Nanobody substitutions against a bacterial antitoxin

The nanobody covers a mostly helical surface of a bacterial antitoxin, where lysines and an arginine lie among hydrophobic side chains. All structures and changes in binding here are computed, not measured.

Target: MVDVDLIKKKLVQLREYKKQINEFKNITLNQYTNDWKTQRTIERTLQIMVESCLDIANHIISDSSFRLPNNSADTFRILSENKILPNKLMNELIRMVQFRNFIVHNYERIDGSIVTNILKKKLIVFDKFSLQIIKYLKFK

Starting nanobody: EVQLVESGGGLVQAGGSLRLSCVASGIIVENYPMAWYRQPPGNERDWVATIWGEATLYADSVKGRFTVSRDNAKNTLYLQMNSLEPEDTATYYCWDAWDNIWGQGTLVTVSS

Structure prediction before any mutation:
Amino acid sequence: MVDVDLIKKKLVQLREYKKQINEFKNITLNQYTNDWKTQRTIERTLQIMVESCLDIANHIISDSSFRLPNNSADTFRILSENKILPNKLMNELIRMVQFRNFIVHNYERIDGSIVTNILKKKLIVFDKFSLQIIKYLKFK
Amino acid sequence: EVQLVESGGGLVQAGGSLRLSCVASGIIVENYPMAWYRQPPGNERDWVATIWGEATLYADSVKGRFTVSRDNAKNTLYLQMNSLEPEDTATYYCWDAWDNIWGQGTLVTVSS
Repeated sequence: MVDVDLIKKKLVQLREYKKQINEFKNITLNQYTNDWKTQRTIERTLQIMVESCLDIANHIISDSSFRLPNNSADTFRILSENKILPNKLMNELIRMVQFRNFIVHNYERIDGSIVTNILKKKLIVFDKFSLQIIKYLKFK
Repeated sequence: EVQLVESGGGLVQAGGSLRLSCVASGIIVENYPMAWYRQPPGNERDWVATIWGEATLYADSVKGRFTVSRDNAKNTLYLQMNSLEPEDTATYYCWDAWDNIWGQGTLVTVSS
């Protein structure tokens, strides 16, 4: 049985992270590249946001007795298989996992144009994820 | 503590438009998932639309005709209803999904 109160708390935390990072929505590549403190803040916040989505997905998978995921990206495939996420949103979230893996495992400098594109165009993915989870928990 | 007050309902001819409002107090609507439901006469409440952050979802029966939106400064939700049909006749409710709090409803009647 899914622990609705736990997942709702995690969704509020994700919303707060999104509001915080939205401050940087219009950062230019030059501004991003020239301020290491801002780089670390943005990268860490995006990482935590992706990890929050994964954590929520894993709680649902475990509590609903769905098949076990083979890797982090597979958590979102399982939610799509069970009609919790549409395929398009699933693919967008998988791309966010790939981005997070790059941040975590790459000691070289991240291409700032990828980061600025996420900030400008892709943050809505987290709101879309949250709405689909609420729909699943409340309207099922 | 949370209060939701709907308004803007009334009688409208088929093909017409109405905008419903839901003024909230005790909750900041920007921060939580907020929804519109409707209850046709003699029937159960049906989900209409949900908004959270910048994302919205719509029931298939209203997609393309209804738009949910929010004015954060007024702490108010809106439901713009266009191309109204007689089957849209219902009492419309604003719902705070987070606290499970309902408004009192506003009646929309769509005549032929």

Numbering is sequential along each chain, not by an antibody scheme. Each mutant is made from the incumbent, the best nanobody so far.

1. Y32→V in CDR1 comes with G53→N and L57→Y in CDR2. Y32 has no steady partner, G53 grazes target R15 and D127, and L57 rests on target L131 and K135. When these are introduced, predicted binding is greatly weakened. No reliable pose emerges; crowding by the larger CDR2 side chains is one possible cause.

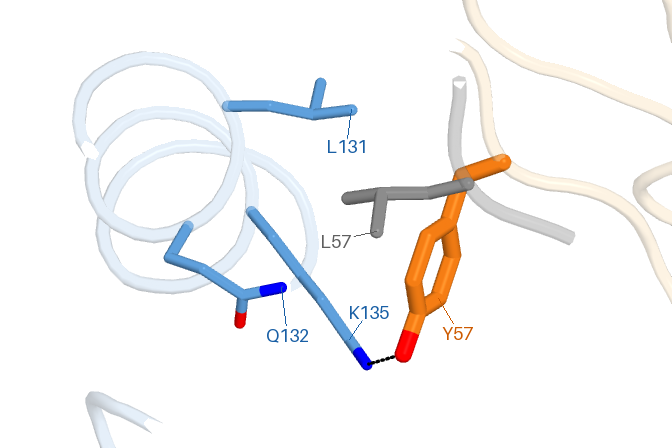
L57→Y, with the old side chain gray, the new one orange, and target L131, Q132 and K135 blue. In every panel, a dashed line is a polar contact in that particular model; the text goes by what most predictions agree on, which may be fewer bonds.

2. A55→W replaces a CDR2 alanine lying against target D127, K128 and L131. With this substitution, the modelled complex is far weaker. It has no dependable pose, probably because an indole cannot fit where a methyl meets the helix.

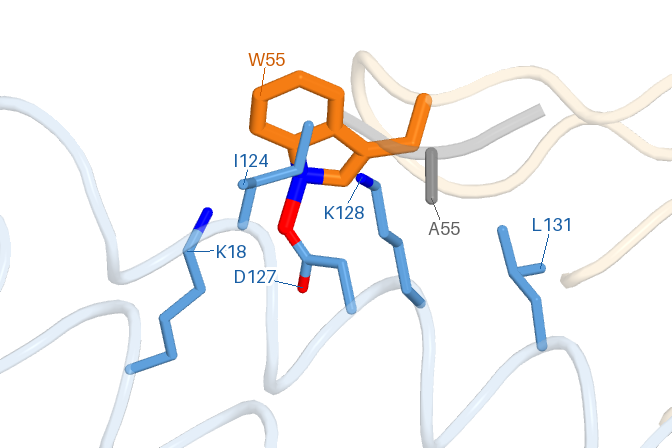
A55→W beside target D127, K128 and L131.

3. I28→K and N31→D alter CDR1, where I28 makes no lasting contact and N31 hydrogen-bonds to target K19. The pair boosts predicted affinity and is carried forward. Binder D31 and E30 both form salt bridges to K19, and binder W98 gains target L11. The charge pairing plausibly outweighs repulsion between D31 and target E16.

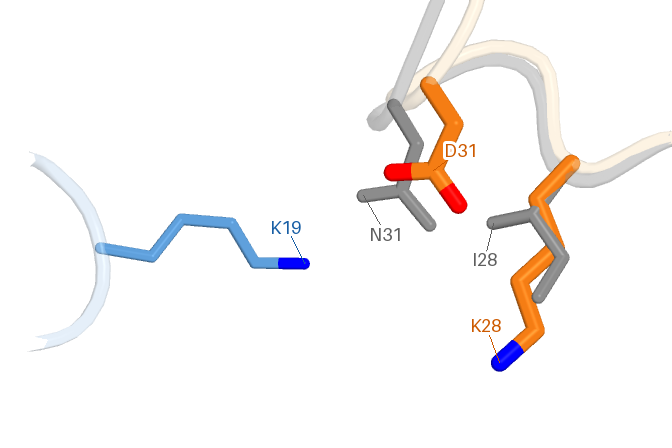
N31→D and I28→K, with target K19.

4. L57→T shortens the side chain lying on target L131 and K135. It is expected to weaken binding sharply. The pose becomes uncertain, suggesting that a small polar residue cannot replace leucine's hydrophobic contact.

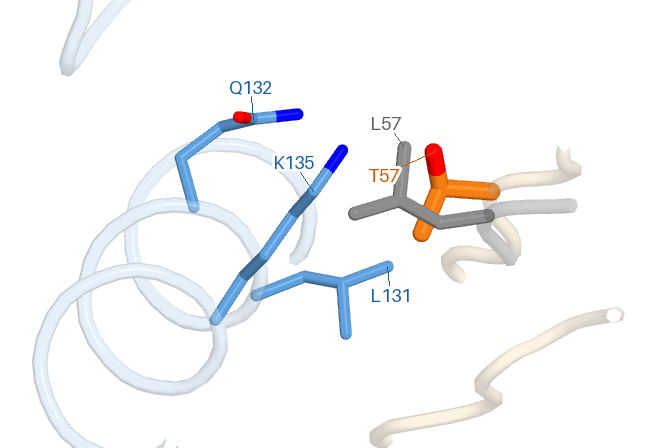
L57→T beside target L131, Q132 and K135.

5. E30→M, W52→L, E54→W and W98→T span all three loops. E30 and E54 pair with target K19 and K18, respectively; W52 contacts target R15, S130, L131 and I134; W98 contacts target K8, L11, V12 and F139. When these enter the incumbent, predicted binding is weakened. The nanobody docks differently, with W54 against target E92 and R95 and L52 against target Q98 and F102. Losing salt bridges and aromatic packing together probably disfavors the original site.

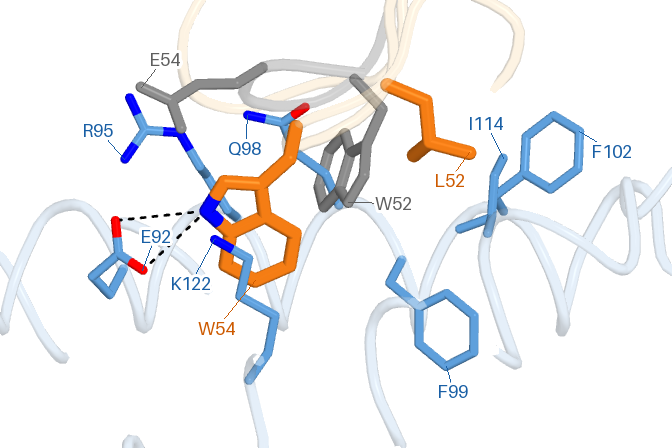
E54→W and W52→L near target E92, R95, Q98 and F102, with the old binder laid onto the new pose.

6. D31→S, P33→F and T50→P replace residues contacting target K19, I134 and L131, respectively. The computed complex is much weaker. No pose is trustworthy; the lost charge, the bulky ring or proline's backbone constraint could each be responsible.

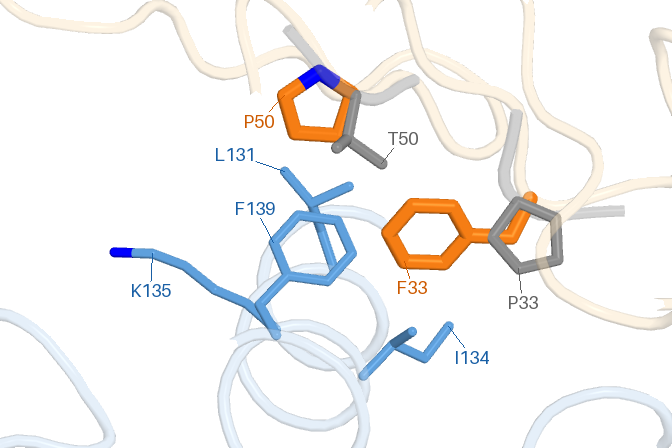
P33→F and T50→P near target L131 and I134.

7. E30→D, W52→Y, E54→Y and L57→N alter the salt bridges to target K19 and K18 and the packing around target L131. They severely compromise predicted affinity. The nanobody finds no settled position, perhaps because it loses both an acid and hydrophobic surface.

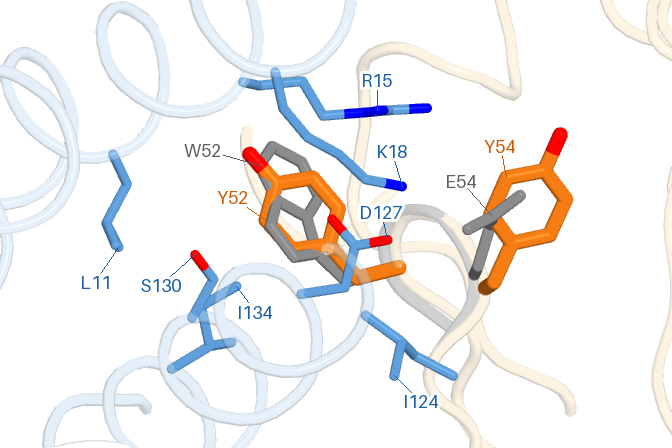
W52→Y and E54→Y near target R15, K18, D127 and I134.

8. K28→D, D31→N and Y32→H change CDR1 residues of which only D31 has a steady partner, target K19. They are expected to improve binding, and this mutant becomes the incumbent. N31 hydrogen-bonds to K19, while binder W98 loses target L11. These contacts do not explain the gain, though an acid at 28 may suit the basic surface from a distance.

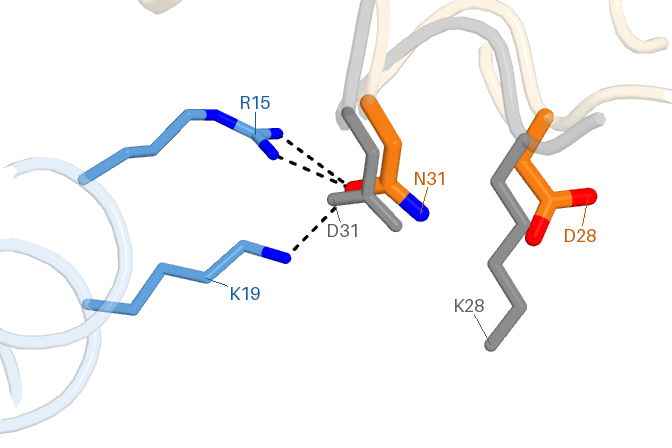
D31→N and K28→D, with target R15 and K19.

9. N31→D, P33→I and W98→Q affect contacts with target K19, I134, and K8 plus V12, respectively. When they are introduced, predicted binding is greatly weakened. D31 pairs with K19 and I33 still meets I134, but binder Q98 keeps only V12. Binder E30 loses its salt bridge, and binder W52 loses target S130 and I134. Removing the indole or the rigid proline may loosen the wider interface.

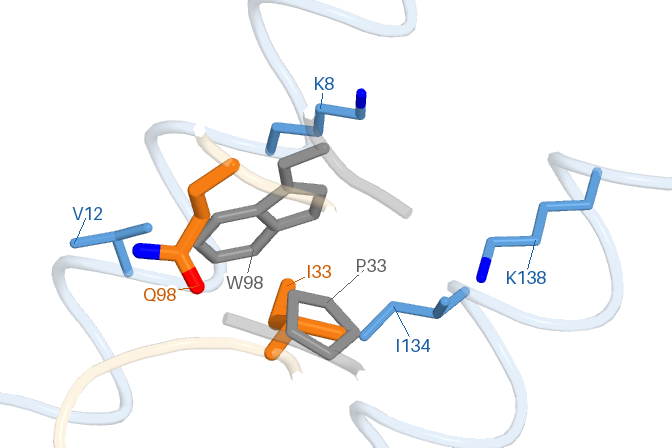
W98→Q and P33→I near target K8, V12 and I134.

10. N31→D, H32→Y, G53→A and D99→N come together. N31 hydrogen-bonds to target K19, G53 skims target D127, and the others lack steady contacts. The modelled complex is tighter, and all four are kept. D31 now forms a salt bridge with target R15, while A53 presses against R15 and D127. Either contact could contribute, but neither is isolated here.

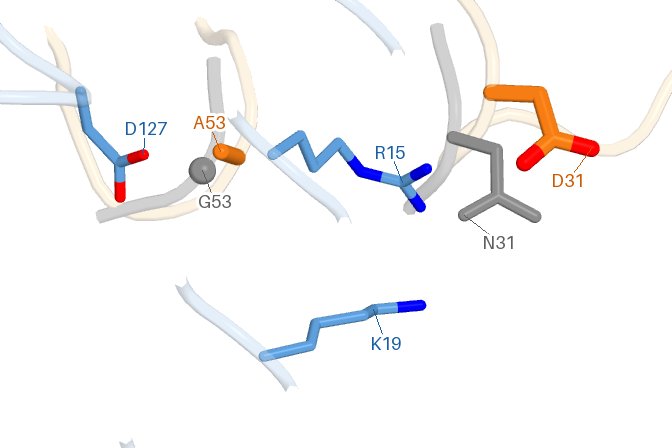
G53→A and N31→D with target R15, K19 and D127.

11. P33→M, I51→M and L57→W replace a proline on target I134, an isoleucine just reaching target L131, and the leucine on target L131 and K135. They badly compromise predicted affinity. No convincing pose remains, consistent with position 57 needing leucine's shape as well as its hydrophobicity, although the methionines may contribute.

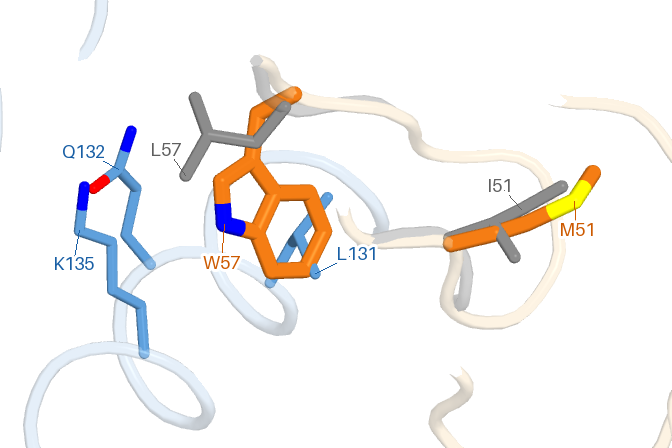
L57→W and I51→M laid onto the earlier pose, near target L131, Q132 and K135.

12. D28→N changes a residue without a steady partner, and A53→G removes the methyl against target R15 and D127. They are expected to leave binding about as is, so the incumbent stays. G53 only brushes D127, but binder W52 gains target L131 and binder W95 gains target F139, which may compensate.

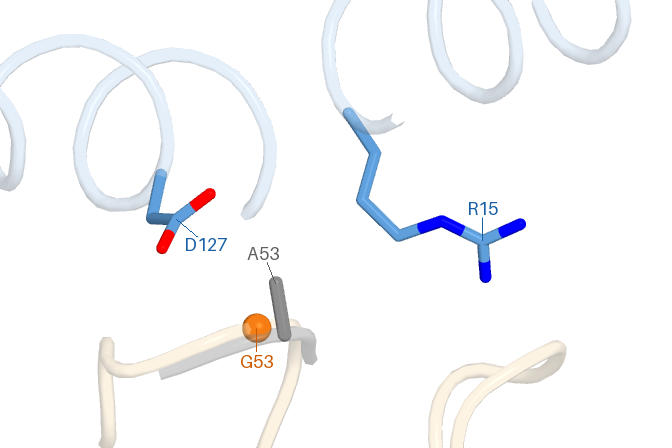
A53→G beside target R15 and D127.

13. A97→M lengthens a CDR3 residue that scarcely reaches target F139. When it is introduced, predicted binding is essentially unchanged, and it is not kept. M97 lies against target I134, apparently adding little where other binder residues already pack.

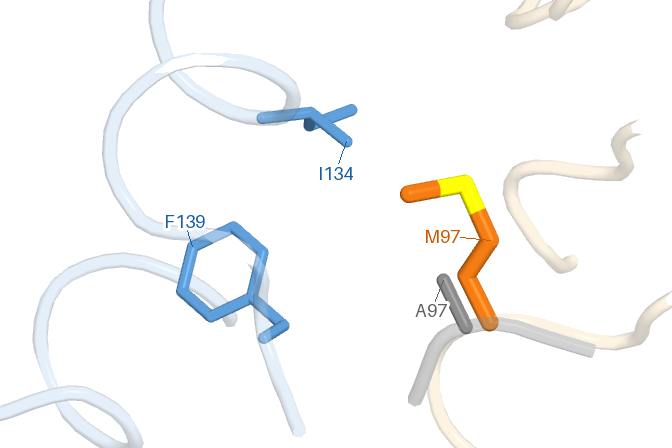
A97→M beside target I134 and F139.

14. A55→H, T56→E and W98→L alter CDR2 and CDR3. A55 sits against target D127, K128 and L131, T56 grazes L131, and W98 covers target K8, V12, I134 and F139. The computed complex is far weaker. Its pose is unresolved; histidine may crowd position 55 as tryptophan seems to, and leucine offers less surface at 98.

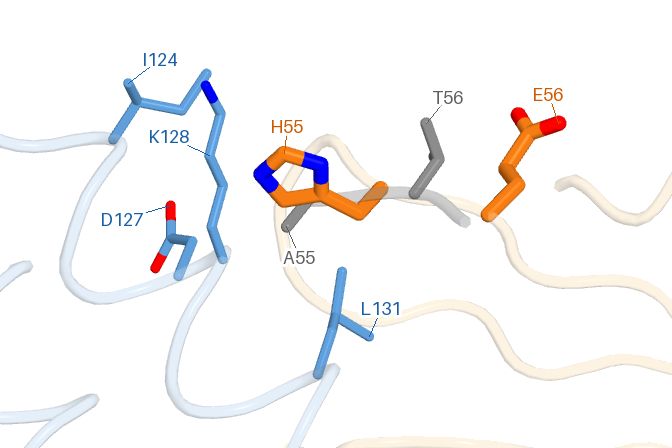
A55→H and T56→E near target D127, K128 and L131.

15. A97→Q puts an amide in place of the alanine skimming target F139. It is expected to improve binding and is kept. Q97 hydrogen-bonds to the backbone of target I134 and lies along target K138, although binder W52 loses target S130. Since similarly sized methionine brings no gain, the hydrogen bond is the likely advantage.

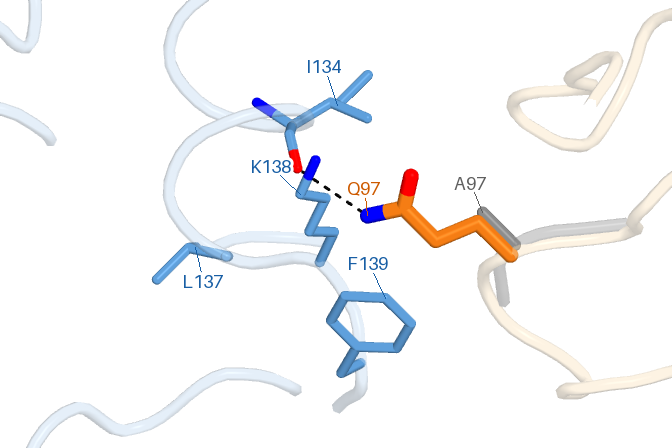
A97→Q beside target I134, L137, K138 and F139.

Mutant 15 is the best design overall, with predicted binding far better than the start. It carries I28→D, N31→D, G53→A, A97→Q and D99→N.

Final nanobody: EVQLVESGGGLVQAGGSLRLSCVASGIDVEDYPMAWYRQPPGNERDWVATIWAEATLYADSVKGRFTVSRDNAKNTLYLQMNSLEPEDTATYYCWDQWNNIWGQGTLVTVSS

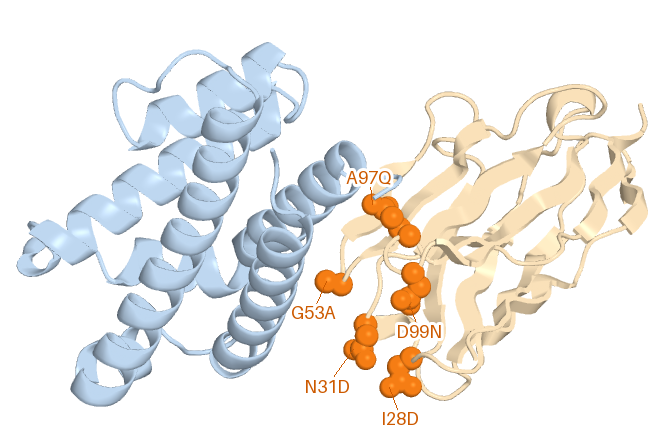
The final complex, with the target pale blue, the binder pale orange and side chains that differ from the start as orange spheres.

The predictions favor acids facing the target's basic residues: binder E30, D31 and E54 opposite target K19, R15 and K18, with asparagine also workable at 31. They favor keeping the packing of binder P33 and W52 on target I134, binder T50 and L57 on target L131, and binder W98 over target K8 and V12, though most of these are changed only in combination.

The single substitutions give the clearest preferences: a small residue at binder position 55, leucine at 57, and a side chain at 97 that can hydrogen-bond to the target backbone. Position 53 accepts glycine or alanine. The predictions disfavor bulk at 55, polar or aromatic replacements at 57, and combinations that remove P33, W52 or W98.